Sequence variants of a minibinder against a bacterial dual specificity protein phosphatase

The target is a bacterial dual specificity protein phosphatase.

Target sequence: MDFIFDCLAIGDLADAESHPAVDAILNLSQFHYYTPLYYKRVYFPDFEYLADLSVIGECTQFIREHILQRHRVLVHCFAGVSRSATICTAYLYECGMSFDEALAFIQTKHPSAQPYEELWRSLHDWYQKR

Starting binder sequence: GYRLTRREKLALMREAARKVGASPRQARSFLRFFRGYERDFDFDLALFLFRKGLPSTEENVRAVALSMYESMVRVHRRALEAFERAQ

All structures and binding changes here come from a computed assessment of each variant's interface, not from measurements.

The first step is Phe48Gln, and the way I see it, the prediction is a large loss for binding. In the starting binder, Phe48 sits on helix 2 against target Phe78 and Ala79. With glutamine there, the binder has no reliable placement on the target. Losing aromatic packing may matter in this background, but without a dependable structure I can't conclude that the position needs a ring. The start remains the running best.

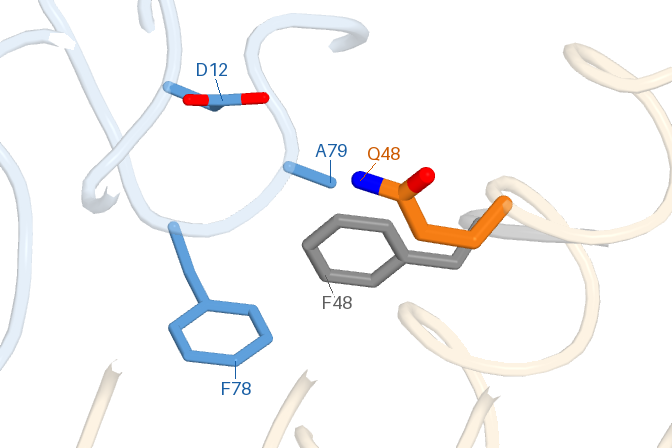
Phe48Gln with target Asp12, Phe78 and Ala79, showing the old side chain in gray, the new one in orange and target residues in blue. Only one of the repeated predictions is pictured each time, with dashes for its possible hydrogen bonds; the text goes by what most predictions agree on, which may be fewer bonds.

Variant Phe83Glu behaves as an improved binder in the prediction. Phe83, near the end of helix 3, has no consistent partner, whereas glutamate rests against target Tyr34. Binder Arg78 gives up a hydrogen bond to the backbone of target Glu17, but the new contact seems to outweigh that. Glu83 is carried forward.

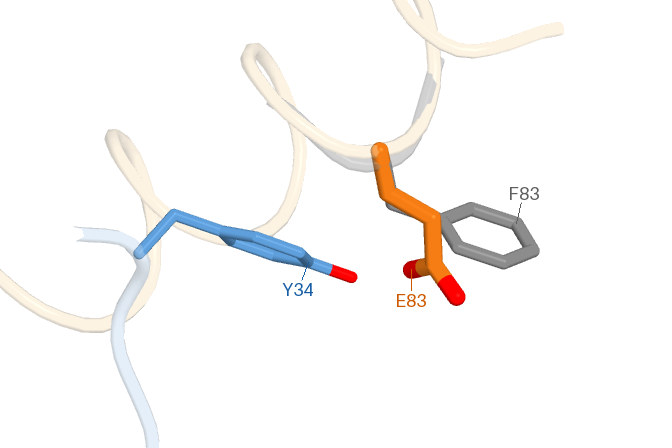
Phe83Glu with target Tyr34.

Relative to the running best, Leu47Trp weakens the modelled association with the target. This helix 2 leucine lies against target Ala79 and Val81. Tryptophan keeps Val81, reaches target Ser82 and Tyr116 and hydrogen bonds to target Asp46, but leaves Ala79. I suspect the smaller side chain's fit is worth more than the extra reach. Leu47 stays.

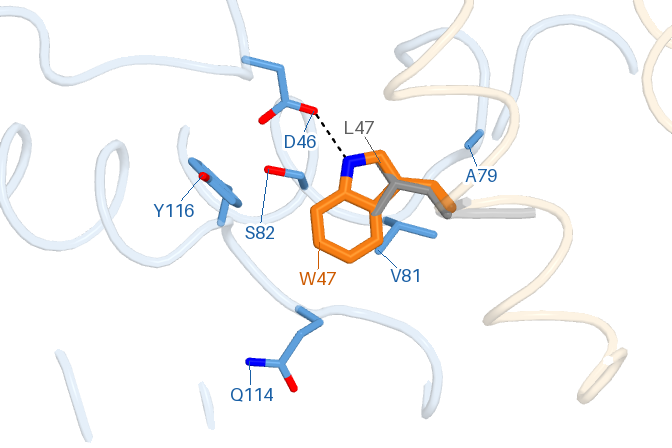
Leu47Trp with target Asp46, Ala79, Val81, Ser82, Gln114 and Tyr116.

The predicted effect of Met68Tyr on binding is strongly unfavorable. Both side chains reach from helix 3 to target Phe78, but with tyrosine, binder Leu47 loses target Val81, and binder Phe48 loses target Phe78 and Ala79. A rigid ring in place of flexible methionine probably disturbs the neighboring helix's packing, and the mutation is dropped.

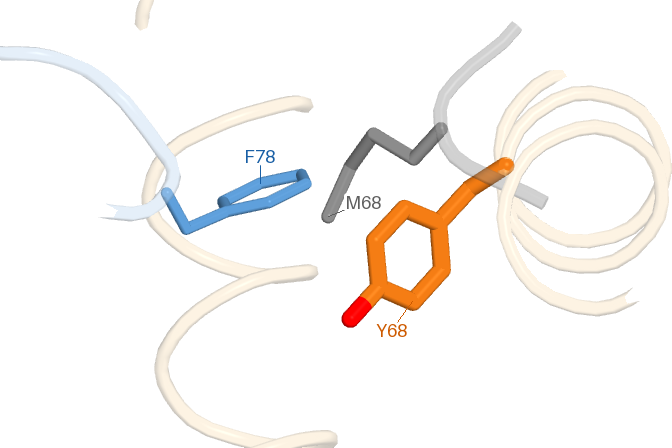
Met68Tyr with target Phe78.

For this binder, combining Ser71Val, Met72Trp and Arg74His is expected to hinder binding severely. Beforehand, on helix 3, Ser71 grazes target Leu13 and Glu17, Met72 lies against target Phe31 and Phe78, and Arg74 forms a salt bridge with target Glu17. The variant cannot be placed with confidence. Crowding and a lost charge pair are both plausible causes, but no single mutation can be blamed. None is kept.

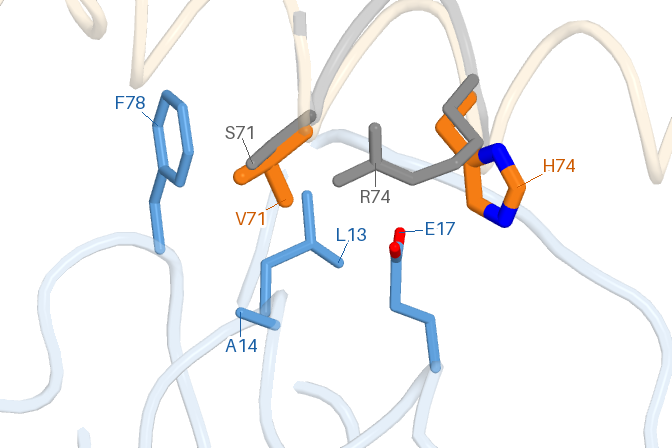
Arg74His and Ser71Val laid onto the earlier design's pose, with target Leu13, Ala14, Glu17 and Phe78.

I read Arg51Lys as a predicted gain for binding. On helix 2, lysine does what arginine did: it pairs with target Asp12, hydrogen bonds to the backbone of target Ala79 and touches target Val81 and Ser112. A positive charge suits that acidic partner, though the unchanged contacts don't explain the improvement. Lys51 joins the running best.

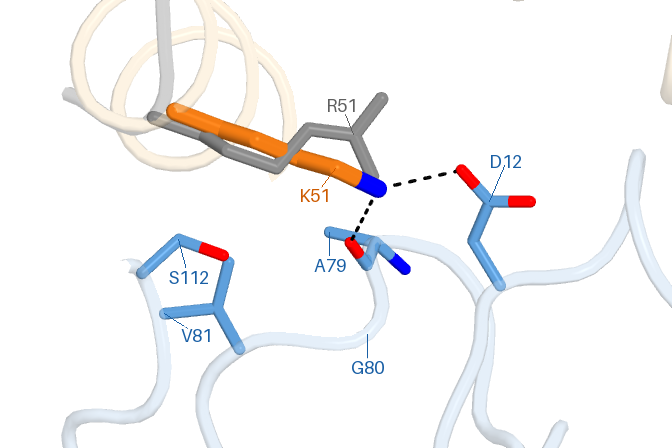
Arg51Lys with target Asp12, Ala79, Gly80, Val81 and Ser112.

Variant Val75Ala is modelled as a compromised binder. Valine on helix 3 nestles among target Leu13, Glu17 and Tyr33, which alanine only skims. Further along the helix, contacts present in the running best also go: Arg78 loses a salt bridge to target Glu17, and Glu83 loses its packing and a hydrogen bond with target Tyr34. Valine's bulk appears to seat this whole stretch, and it is retained.

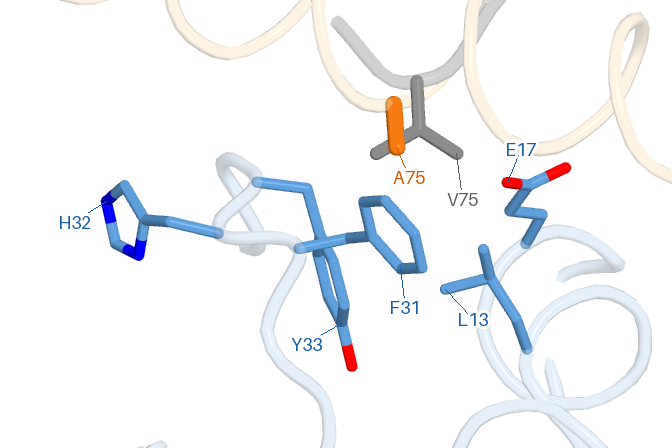
Val75Ala with target Leu13, Glu17, Phe31, His32 and Tyr33.

Compared with the running best, Gly36Glu weakens the computed association. Neither residue at this helix 2 position makes a lasting contact with the target, so the contacts offer no explanation. Gly36 stays.

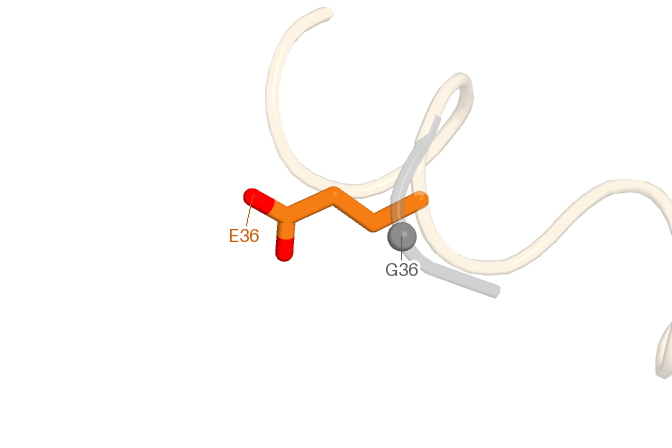
Gly36Glu, with no target residue close enough to draw.

For Tyr37His, the predicted effect on binding is essentially null. Tyrosine on helix 2 touches target Gln30, Phe31 and Phe78, while the smaller histidine keeps only Gln30. Elsewhere, binder Arg39 picks up target Phe47 and a salt bridge to target Glu48, while binder Leu47, Phe50 and Lys51 each shed some packing. These shifts may cancel out. The running best is unchanged.

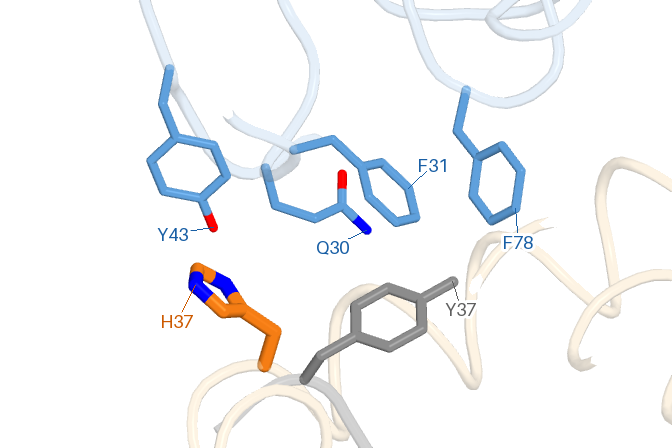
Tyr37His with target Gln30, Phe31, Tyr43 and Phe78.

In the next step, Glu83Trp hinders predicted binding. Glutamate both touches target Tyr34 and hydrogen bonds to it, but tryptophan finds no steady partner, much like the original phenylalanine. With both aromatics ranking below glutamate, I infer that this spot prefers a polar hydrogen bond acceptor to a large ring. Glu83 is kept.

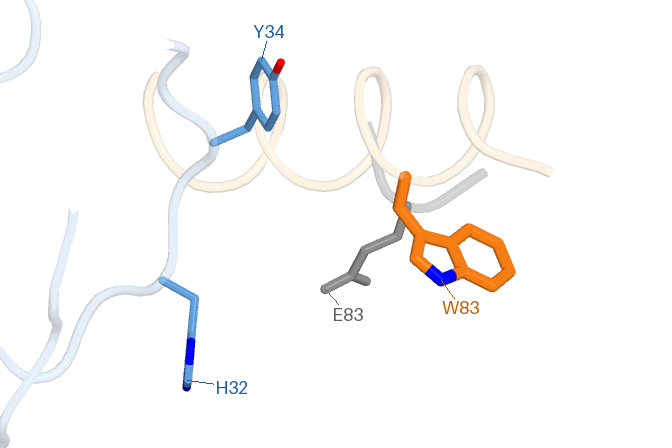
Glu83Trp with target His32 and Tyr34.

As I see it, Met68Ile is a large predicted loss. Methionine lies against target Phe78, and with isoleucine no trustworthy bound arrangement emerges. Since tyrosine also fares badly, hydrophobic character alone seems insufficient, and the site probably needs a slender, unbranched chain. Met68 remains.

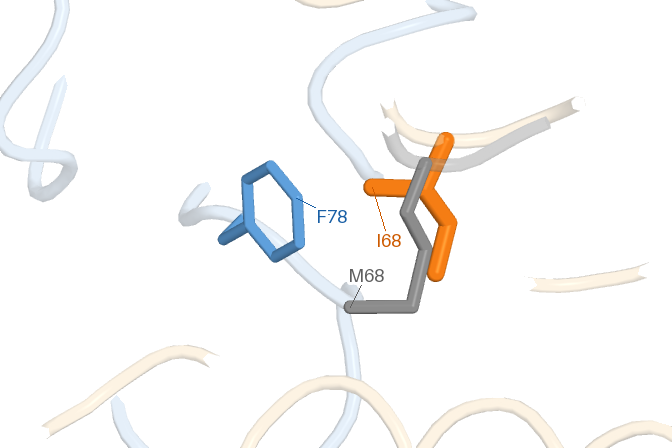
Met68Ile with target Phe78.

Variant Arg78Met behaves as a poorer binder in the calculation. Arginine on helix 3 forms a salt bridge with target Glu17, whereas neutral methionine merely brushes target Tyr34. Binder Ser71 gains a hydrogen bond to that glutamate, apparently too little to replace the charge pair. Arg78 stays.

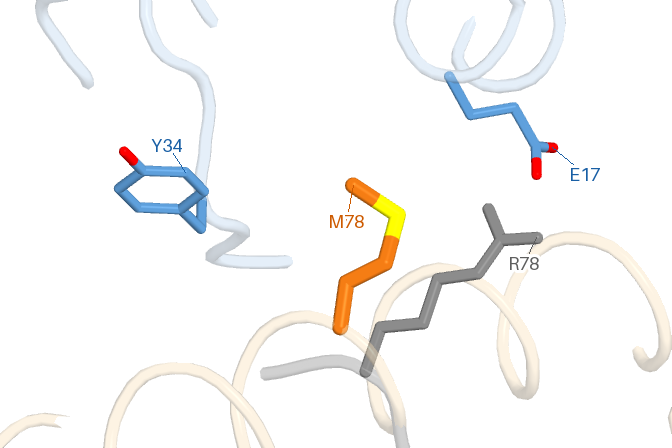
Arg78Met with target Glu17 and Tyr34.

Against the running best, Ser71Leu strengthens the predicted association. Serine hardly reaches target Leu13 and Glu17, but leucine settles onto target Leu13 and Ala14, and binder Arg74 adds packing against Glu17. The likely benefit is filling an underused hydrophobic patch. The earlier valine came with two other mutations, so it says little about this position. Leu71 is carried forward.

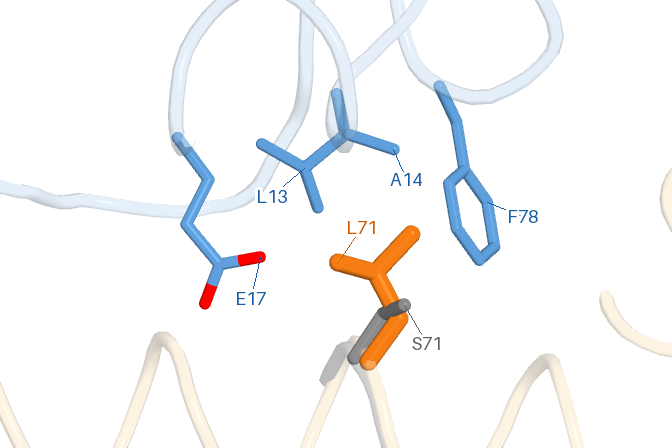
Ser71Leu with target Leu13, Ala14, Glu17 and Phe78.

The computed effect of Phe48Glu on binding is about null. Glutamate keeps the contacts with target Phe78 and Ala79, although it brings a negative charge near target Asp12. Binder Asp40 gains a hydrogen bond to target Tyr43, while binder Tyr37, Asp44 and Leu47 lose some packing. So a ring is dispensable here. The contacts don't explain why glutamine did so much worse, though the binder has changed since then. This variant is not adopted.

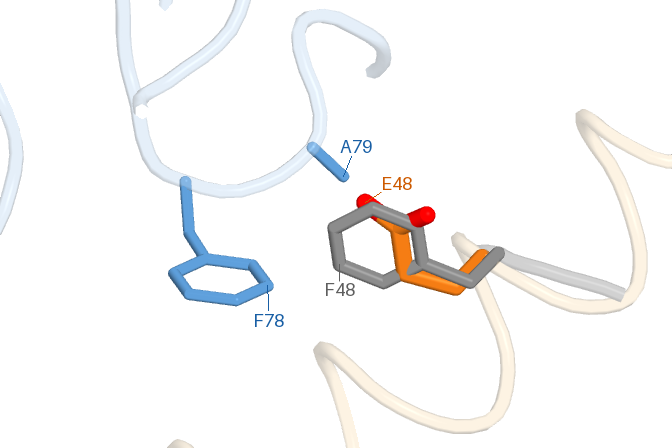
Phe48Glu with target Phe78 and Ala79.

For this binder, Arg7Ala is predicted to be binding-neutral. Position 7 is on helix 1, and neither side chain engages the target consistently, which fits the outcome. The running best keeps Arg7.

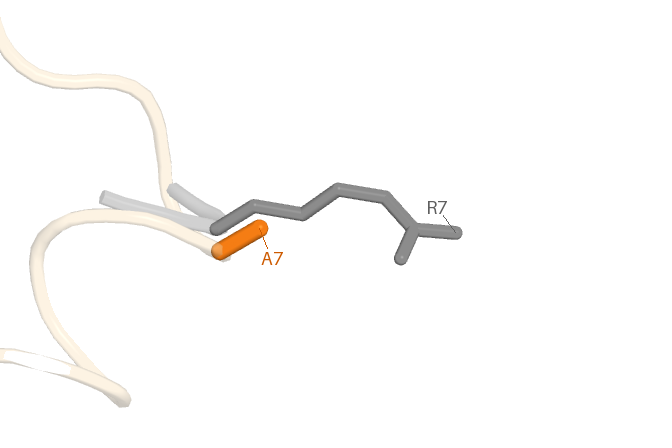
Arg7Ala, with no target residue near enough to draw.

Taken together, Tyr37His, Phe48Glu and Arg77Ala are a predicted gain for binding. His37 keeps target Gln30 but lets go of Phe78, binder Glu48 still lies against target Phe78 and Ala79, and position 77 on helix 3 has no regular partner before or after. Binder Asp40 gains a hydrogen bond to target Tyr43, and binder Asp44 no longer sits close to the like charge of target Asp46. Target Phe47 gains binder Arg39 while losing Asp44 and Leu47. Reduced repulsion may help, but I can't credit one mutation: the first two were each neutral alone, and Arg77Ala was never tried separately. All three are kept.

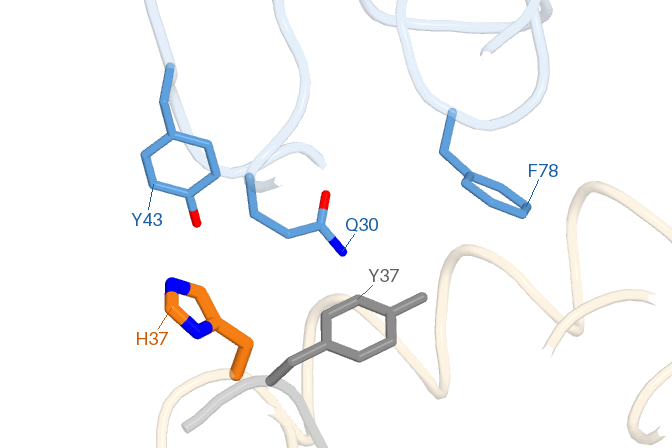
Tyr37His with target Gln30, Tyr43 and Phe78.

That variant is the best overall, with a confidently modelled interface and far better predicted binding than the start. It carries Tyr37His, Phe48Glu, Arg51Lys, Ser71Leu, Arg77Ala and Phe83Glu.

Final binder sequence: GYRLTRREKLALMREAARKVGASPRQARSFLRFFRGHERDFDFDLALELFKKGLPSTEENVRAVALSMYELMVRVHARALEAEERAQ

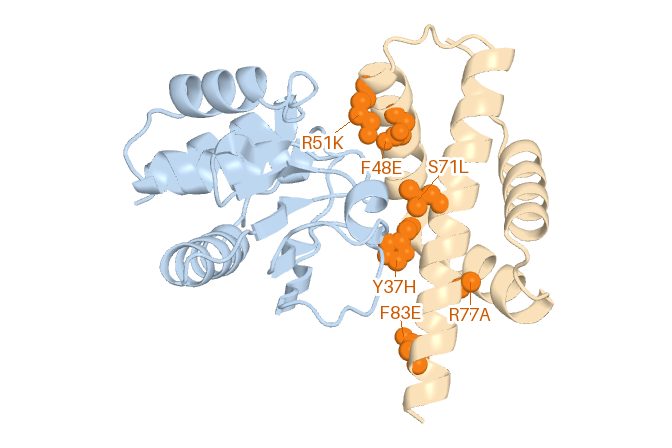
The whole final complex, with the target in pale blue, the binder in pale orange and side chains that differ from the start as orange spheres.

Against this target, the predictions favor closely fitted hydrophobic side chains on binder helices 2 and 3. That means flexible Met68 on target Phe78, Leu47 on target Ala79 and Val81, Leu71 on target Leu13 and Ala14, and Val75 against target Leu13 and Tyr33. Binder Met72 also spans target Phe31 and Phe78, though it was never changed alone. Around this core, they favor matched polar partners: Lys51 for target Asp12, Arg78 (probably with Arg74) for target Glu17, and Glu83 for target Tyr34. Binder positions 37 and 48 can take histidine and glutamate in the final background.

The predictions disfavor tryptophan at binder position 47, a ring or branched chain at 68, shrinking Val75, removing the charge at 78 and aromatics at 83. They also count against glutamate at 36 and, at least in the starting background, glutamine at 48.